# A nanobody against ParE

The target is the plasmid stabilization system protein ParE from Prosthecobacter.

Target sequence: MGKKIIIIPEAQVDLEEIAEFYEEQELGLGAEVYEFLETHIDALLITGGLHPIHHRMHRLVVLGRFPYFTVHYRLINDGIVVLMVLDQRRDPLYNLQKLRRII

Starting nanobody, numbered sequentially along the chain: QVQLQESGGGLVQAGGSLRLSCTYSGQTFSTYTMGWFRQAPGKERETVATILPLSGIAQYADAVKGRFTISRDNAKDTVYLEMNSLKPEDTAVYYCASGWGLLGGNSVDNWGQGTQVTVSS

A model of the two together, with the target as the first chain:
Amino acid sequence: MGKKIIIIPEAQVDLEEIAEFYEEQELGLGAEVYEFLETHIDALLITGGLHPIHHRMHRLVVLGRFPYFTVHYRLINDGIVVLMVLDQRRDPLYNLQKLRRII
Amino acid sequence: QVQLQESGGGLVQAGGSLRLSCTYSGQTFSTYTMGWFRQAPGKERETVATILPLSGIAQYADAVKGRFTISRDNAKDTVYLEMNSLKPEDTAVYYCASGWGLLGGNSVDNWGQGTQVTVSS
């Protein structure tokens, strides 16, 4: 059995809100940003656990074409669970309130 | 246990249309990305279309853009592929898949058994 990625429902909402934002700007851009984020999340099967812990989650700072997001995750016995995706361009208080979803 | 069941395949003339359906049985349909893949004889399985669970944003292979439409009905746990302007090159076994992301690499959790689509000239 290989390692797996679990996206909790709230994190799926985060990802799709991002995709919807970009799709509204240009047809097809939502799928591009989603695929970009998916590539970084999938890489956690190799790099999971190597990122510093913030607010009791590992934090992946996404770099590259859309360098605005952080992926927050934890290790599980056989993989990775993604708990939220934050937009670093948002008001810090907005992001702090979102982090309270994880207690 | 999750099961995927495809239907709607068959023989059709070039230029014709088909609608494939895939019913999902199990929990969590509304949180899965759904997709259609195809495999022609002697070729690797390839992505045809995917659709995100909440936004409904879809992505298509270049070869099918403008001719195929993926859709989902979360109330019926069903995903569809409307195939128009069919070409002999579209001949393949079509598979339904569920998982996360855009179903790339190791992100597919479940596969259907496949349904044959044959496009005659």

Every structure and every verdict on binding here comes from computation, with no experimental measurement behind it.

## CDR2 and CDR3 near target E16 and E38

With the starting nanobody as the template, what do the replacements L52E+L102V+G104Y do? They are predicted to weaken binding greatly. In the template, CDR2's L52 lies against target E16 and Y34, while CDR3's L102 meets target Y34 and E35. The backbones of L102 and G104 hydrogen-bond to target E38. The variant cannot be placed reliably. A glutamate beside target E16 may be repelled, though any of the replacements could be responsible.

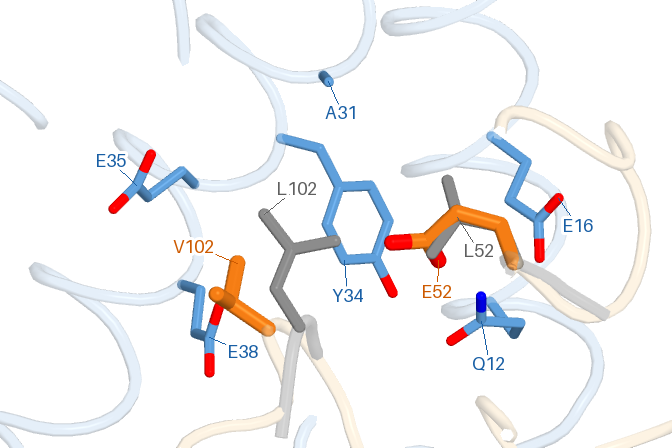
L102V and L52E on the template's pose near target E16, Y34, E35 and E38, with old side chains gray, new ones orange and target residues blue. Dashes in these pictures mark polar contacts in a single prediction; some don't hold up in repeat predictions, and the text doesn't count them.

How does S55L+G56Y+G101L compare? It ranks far lower, and no dependable pose emerges. Binder S55 hydrogen-bonds to target E16 through both backbone and side chain, and leucine lacks the hydroxyl for this. Binder G56 only grazes target E16, as G101 does target Y34 and E38, but large side chains could crowd these loops.

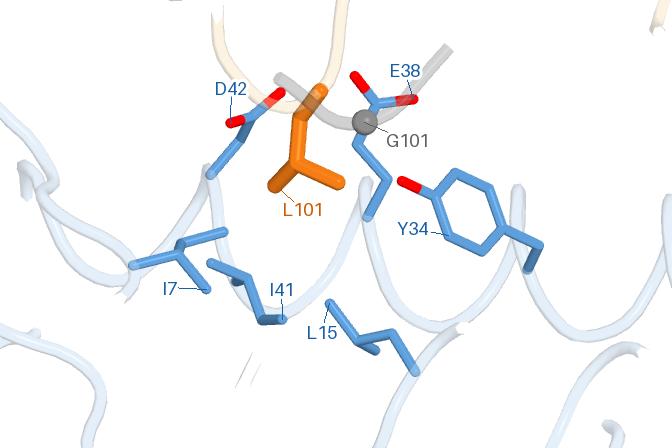
G101L near target I7, L15, Y34, E38, I41 and D42.

What about L54V+G56E+L102D? Predicted affinity decreases sharply, and the binding mode becomes uncertain. The template's L54 rests against target Q12, V13 and E16, and valine has less reach. The other replacements bring negative charge toward target E16, E35 and E38, a plausible source of repulsion.

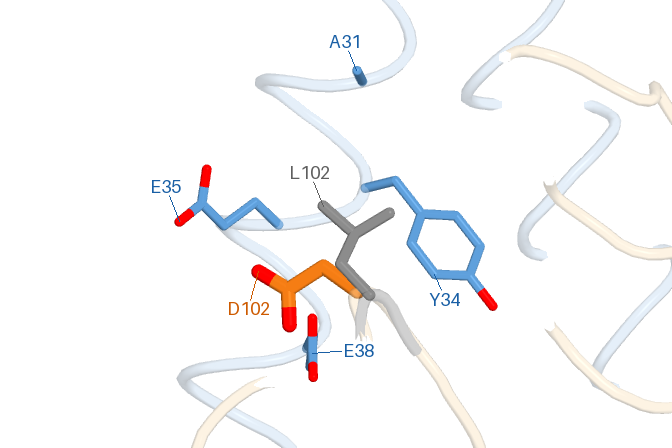
L102D on the template's pose, near target A31, Y34, E35 and E38.

## CDR3 position 103 and the CDR2 loop

What does L103R do on its own? It is predicted to strengthen binding and becomes the template. The leucine hardly reached target E38, whereas the arginine forms a salt bridge with target E35. Binder W100 also gains contact with target L15 and a hydrogen bond to target D42, although L102 loses its hold on target Y34, E35 and E38. A long, positive side chain appears to suit this acidic helix.

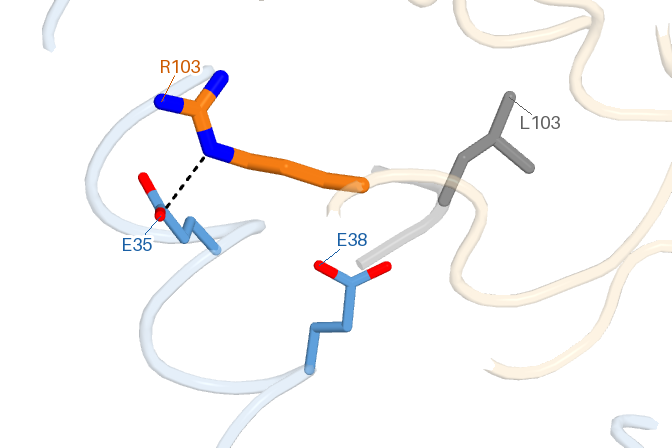
L103R beside target E35 and E38.

How does this template respond to L52D+Q59A+R103V? The combination is predicted to be severely damaging, leaving no trustworthy pose. Valine cannot make R103's salt bridge, and alanine cannot reproduce the hydrogen bond from binder Q59 to the backbone of target A31. Aspartate also puts a negative charge where L52 met target E16 and Y34.

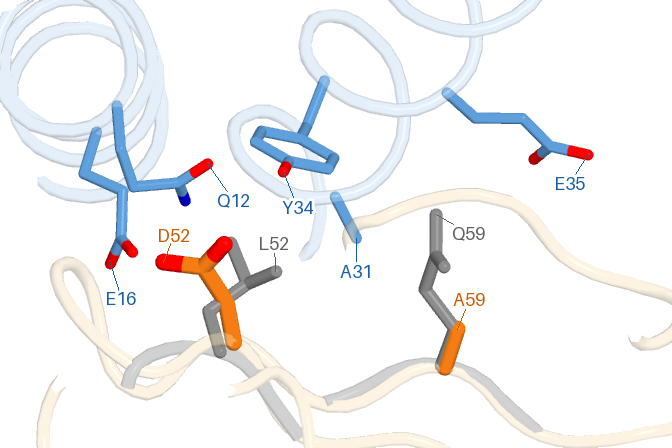
L52D and Q59A on the template's pose, near target E16, A31, Y34 and E35.

## Positions 52, 54, 57 and 102

Where does L52M+L54F+L102Y rank? It scores below the template. Binder M52 keeps the leucine's partners, F54 adds target P9 and Q12, and Y102 reaches target I7. However, the pose shifts: binder I57 leaves target E23 and A31, and W100 leaves target I5. Local gains seem to be paid for elsewhere.

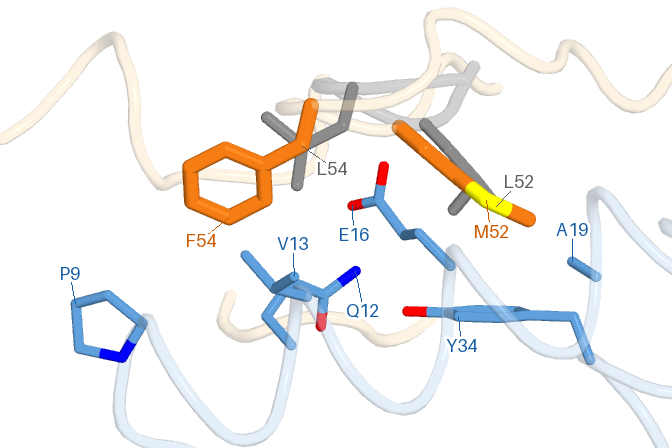
L54F and L52M near target P9, Q12, V13, E16, A19 and Y34.

What is the effect of I57W in CDR2? Predicted affinity decreases. Tryptophan covers the same target residues as isoleucine: A19, E23, G30 and A31. Binder T31 gains target P9 while S55 loses target E20. These contacts do not clearly explain the drop, though the ring may fit less snugly.

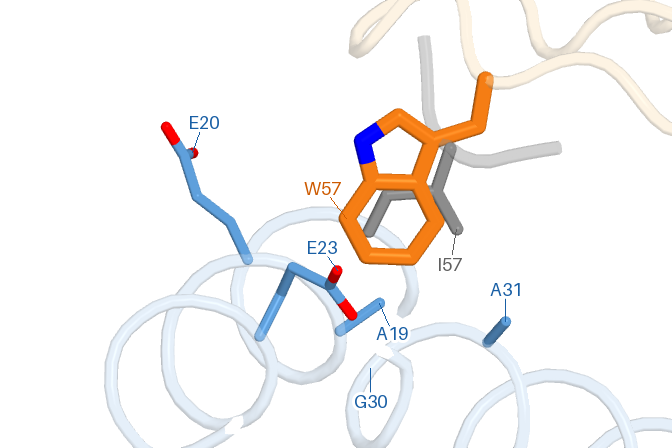
I57W beside target A19, E23, G30 and A31.

How does L52G+L54Y fare? It ranks far lower, and its placement on the target is unresolved. Glycine removes the binder side chain that lay against target E16 and Y34, while tyrosine adds bulk beside target V13. The two effects cannot be separated here.

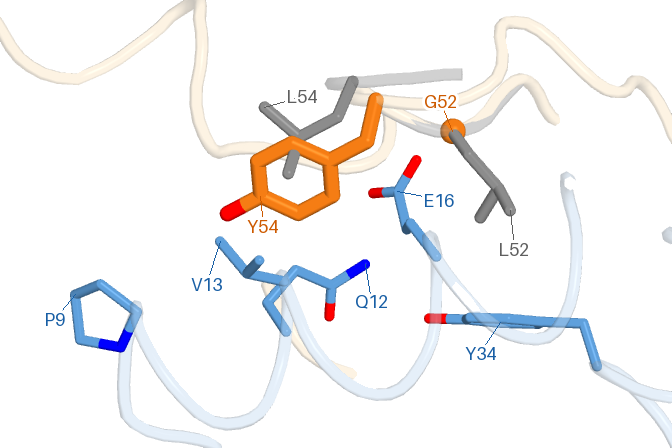
L54Y and L52G on the template's pose, near target Q12, V13, E16 and Y34.

What happens with I57R? It is predicted to weaken binding greatly, with no reliable pose. Target E23 is nearby, but the isoleucine's other partners are target A19, G30 and A31. That small, largely nonpolar patch probably offers a charged group little.

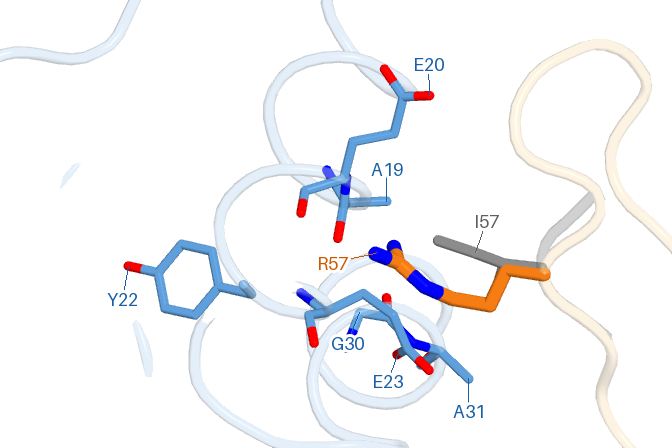
I57R on the template's pose, near target A19, E20, E23, G30 and A31.

And I57P? This too scores far below the template and cannot be positioned with confidence. Proline is nonpolar, but it has less reach toward target A19 and A31 and constrains the backbone. Shape appears to matter here as well as hydrophobicity.

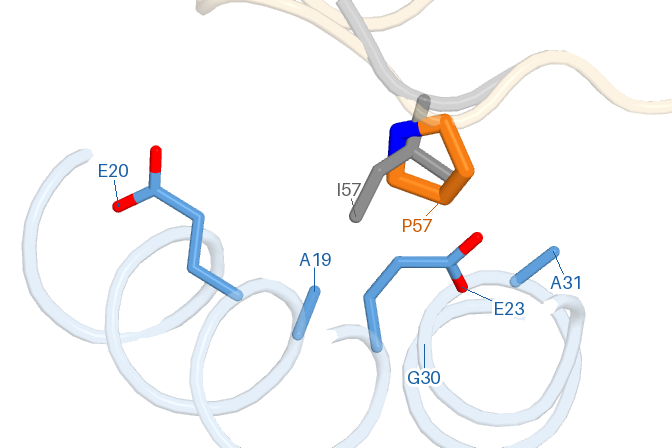
I57P on the template's pose, near target A19, E23, G30 and A31.

What comes of L52F+I57M? The pair ranks lower. Binder F52 adds target A19 to the leucine's contacts, while M57 picks up target E20 but gives up G30 and A31. Binder P53 also loses target E16, and S55 loses target E20. CDR2 may sit less well, though neither replacement is isolated.

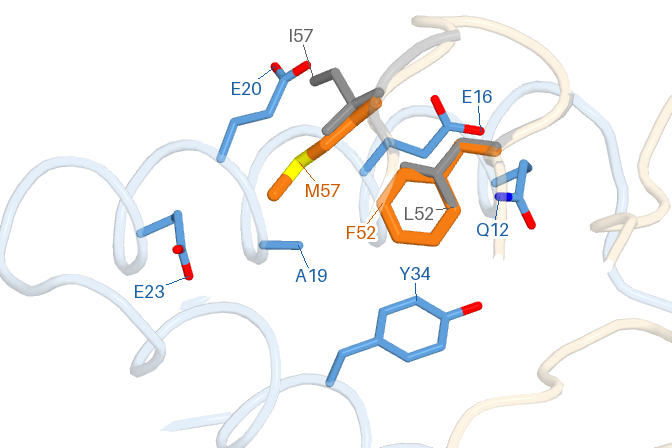
I57M and L52F near target E16, A19, E20, E23 and Y34, with the old binder laid onto the new pose.

What does L102K bring to CDR3? It is predicted to be highly damaging, and no convincing pose is found. In this template L102 only brushes target E38, so its contacts do not explain the loss. Nearby acidic residues are evidently no guarantee that a lysine will help.

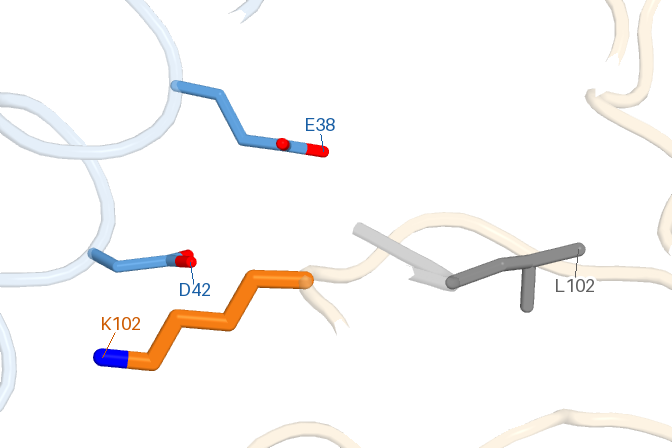
L102K on the template's pose, near target E38 and D42.

## The loops along the target's acidic face

How does G56A in CDR2 compare? It scores below the template. The glycine skims target E16, and the alanine makes no consistent contact. Glycine's backbone freedom may help the loop, but the contacts leave the cause open.

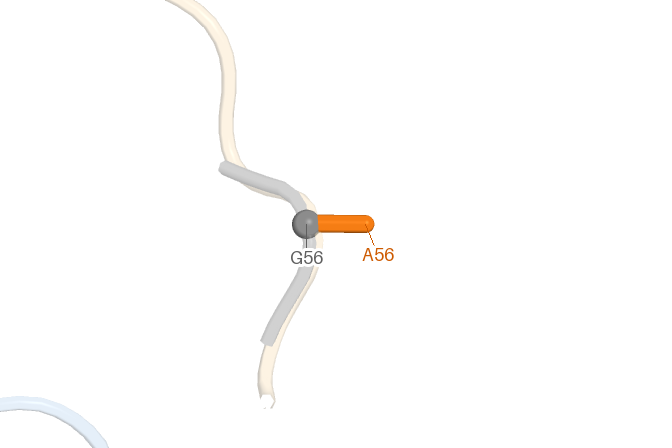
G56A, with no target residue close enough to be drawn.

What follows from L52S+S55V+N106L? Predicted affinity falls steeply, and the pose is left in doubt. Serine offers target Y34 less nonpolar surface than binder L52 did. Valine lacks the hydroxyl that S55 presents to target E16, and leucine cannot make the side-chain hydrogen bond from CDR3's N106 to target D42.

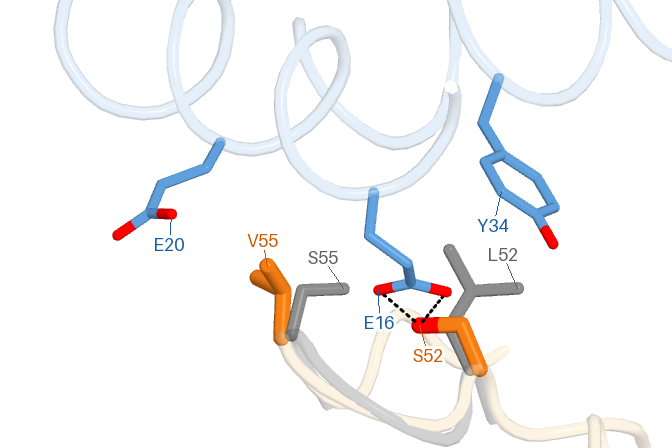
S55V and L52S near target E16, E20 and Y34.

Where does L54R+A58T stand? It ranks higher and is carried forward as the template. Binder R54 keeps the leucine's contacts with target V13 and E16, including the backbone hydrogen bond. T58, like the alanine, scarcely touches target A31. Elsewhere, binder Q59 settles against target E35 and L102 against target A31, while W100 trades target L15 and D42 for a backbone hydrogen bond with target Y34. The added positive charge may suit this acidic surface, but R54 shows no salt bridge and neither replacement can be credited alone.

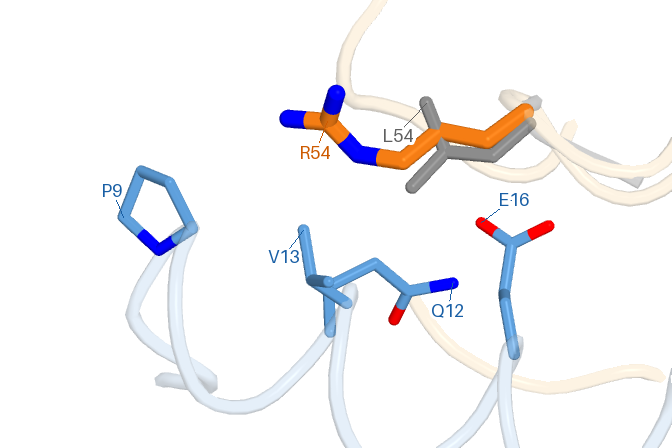
L54R near target P9, Q12, V13 and E16.

What does S55T+Q59K+G104L do? It is predicted to be advantageous and becomes the template. Binder T55 preserves serine's hydrogen bonds to target E16 and adds close contact with it. K59 turns glutamine's hydrogen bond with target E35 into a salt bridge, while L104, like the glycine, only grazes target E38. Binder R103 gains a salt bridge to target D42 and a hydrogen bond to the backbone of target E35. In exchange, I57 loses target E23, and W100 loses target I5 and its bond to Y34. Better charge pairing is a plausible reason, though the credit belongs to the set.

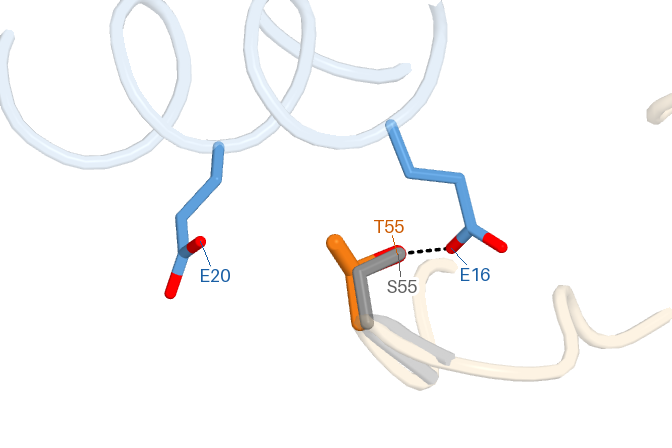
S55T beside target E16 and E20.

## CDR2 and CDR3 position 104

How does L52F+L104V perform? It is predicted to weaken binding greatly, and the variant finds no dependable placement. Binder L104 has little contact to lose, so suspicion falls on the larger ring where L52 met target E16 and Y34. Yet F52 did hold a pose alongside M57, so valine or the changed template may contribute.

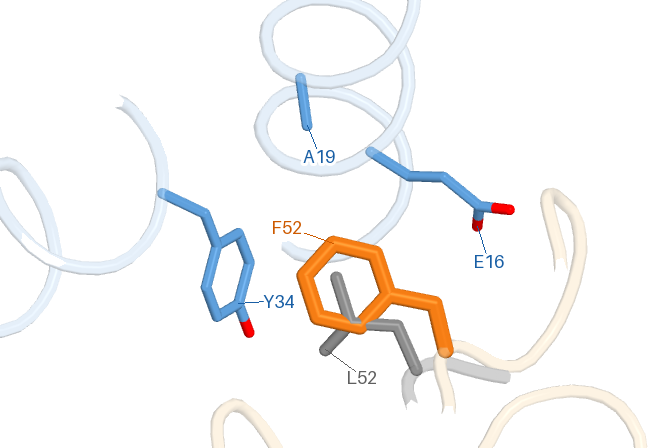
L52F near target E16, A19 and Y34.

What about G56A+K59R? The pair is predicted to be tolerated, ranking about level, and the template is kept. Binder R59 retains lysine's salt bridge with target E35, while A56 again has no lasting contact. Binder R103 exchanges its hydrogen bond to the backbone of target E35 for a salt bridge with target E38. Either positive residue seems workable at position 59, and alanine's earlier cost may be offset or depend on the template.

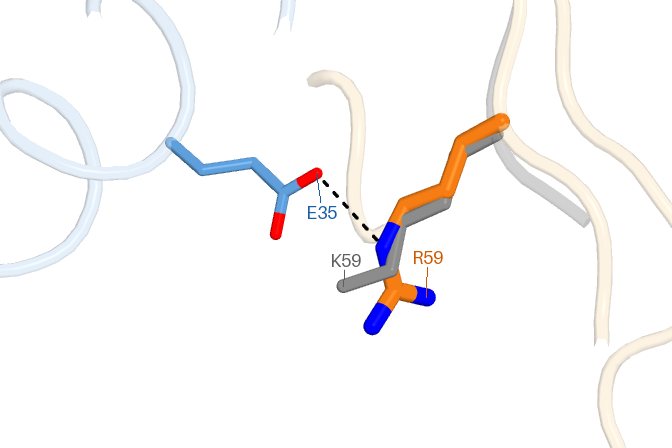
K59R beside target E35.

What is the result of L52Y+I57S? It scores far below the template, and the nanobody adopts a different pose. Binder Y52 leaves target E16 and Y34 to contact E35 and hydrogen-bond with E38. S57 bonds to target E35 instead of covering A19, G30 and A31. The new polar contacts apparently cannot make up for the original fit.

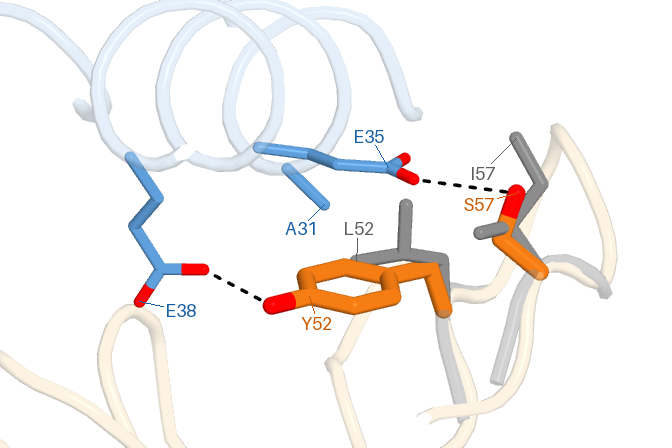
I57S and L52Y near target A31, E35 and E38, with the old binder laid onto the new pose.

## The whole interface

The highest-ranking design carries L54R+S55T+A58T+Q59K+L103R+G104L. It scores far above the starting nanobody, and its predicted interface is confident.

Final sequence: QVQLQESGGGLVQAGGSLRLSCTYSGQTFSTYTMGWFRQAPGKERETVATILPRTGITKYADAVKGRFTISRDNAKDTVYLEMNSLKPEDTAVYYCASGWGLRLGNSVDNWGQGTQVTVSS

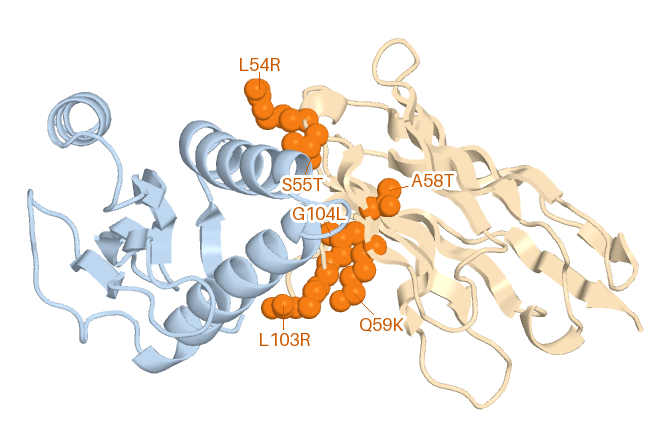
The final complex, with the target pale blue, the binder pale orange and side chains that differ from the start as orange spheres.

The predictions favor well-fitted hydrophobic side chains with positive charges around them. Binder L52 lies against target E16 and Y34, and every variant replacing it ranks lower, though always alongside other replacements. Isoleucine suits binder position 57, over target A19, G30 and A31. In CDR3, W100, which is never varied, covers target I7, E38 and I41, while L102 meets target A31, Y34 and E35.

Target E16 is held by the backbones of binder residues 54 and 55, with serine or threonine at 55 supplying a hydroxyl. The acidic stretch of target E35, E38 and D42 favors arginine at binder position 103, the only gain traced to a single replacement, and accepts lysine or arginine at 59. Arginine at 54 also belongs to a favorable combination.

The predictions argue against tryptophan, arginine or proline at binder position 57 and lysine at 102, and glycine is the safer choice at 56. Less certainly, because these changes come only in combinations, they discourage removing the hydroxyl at 55 or placing acidic side chains at 52, 56 or 102.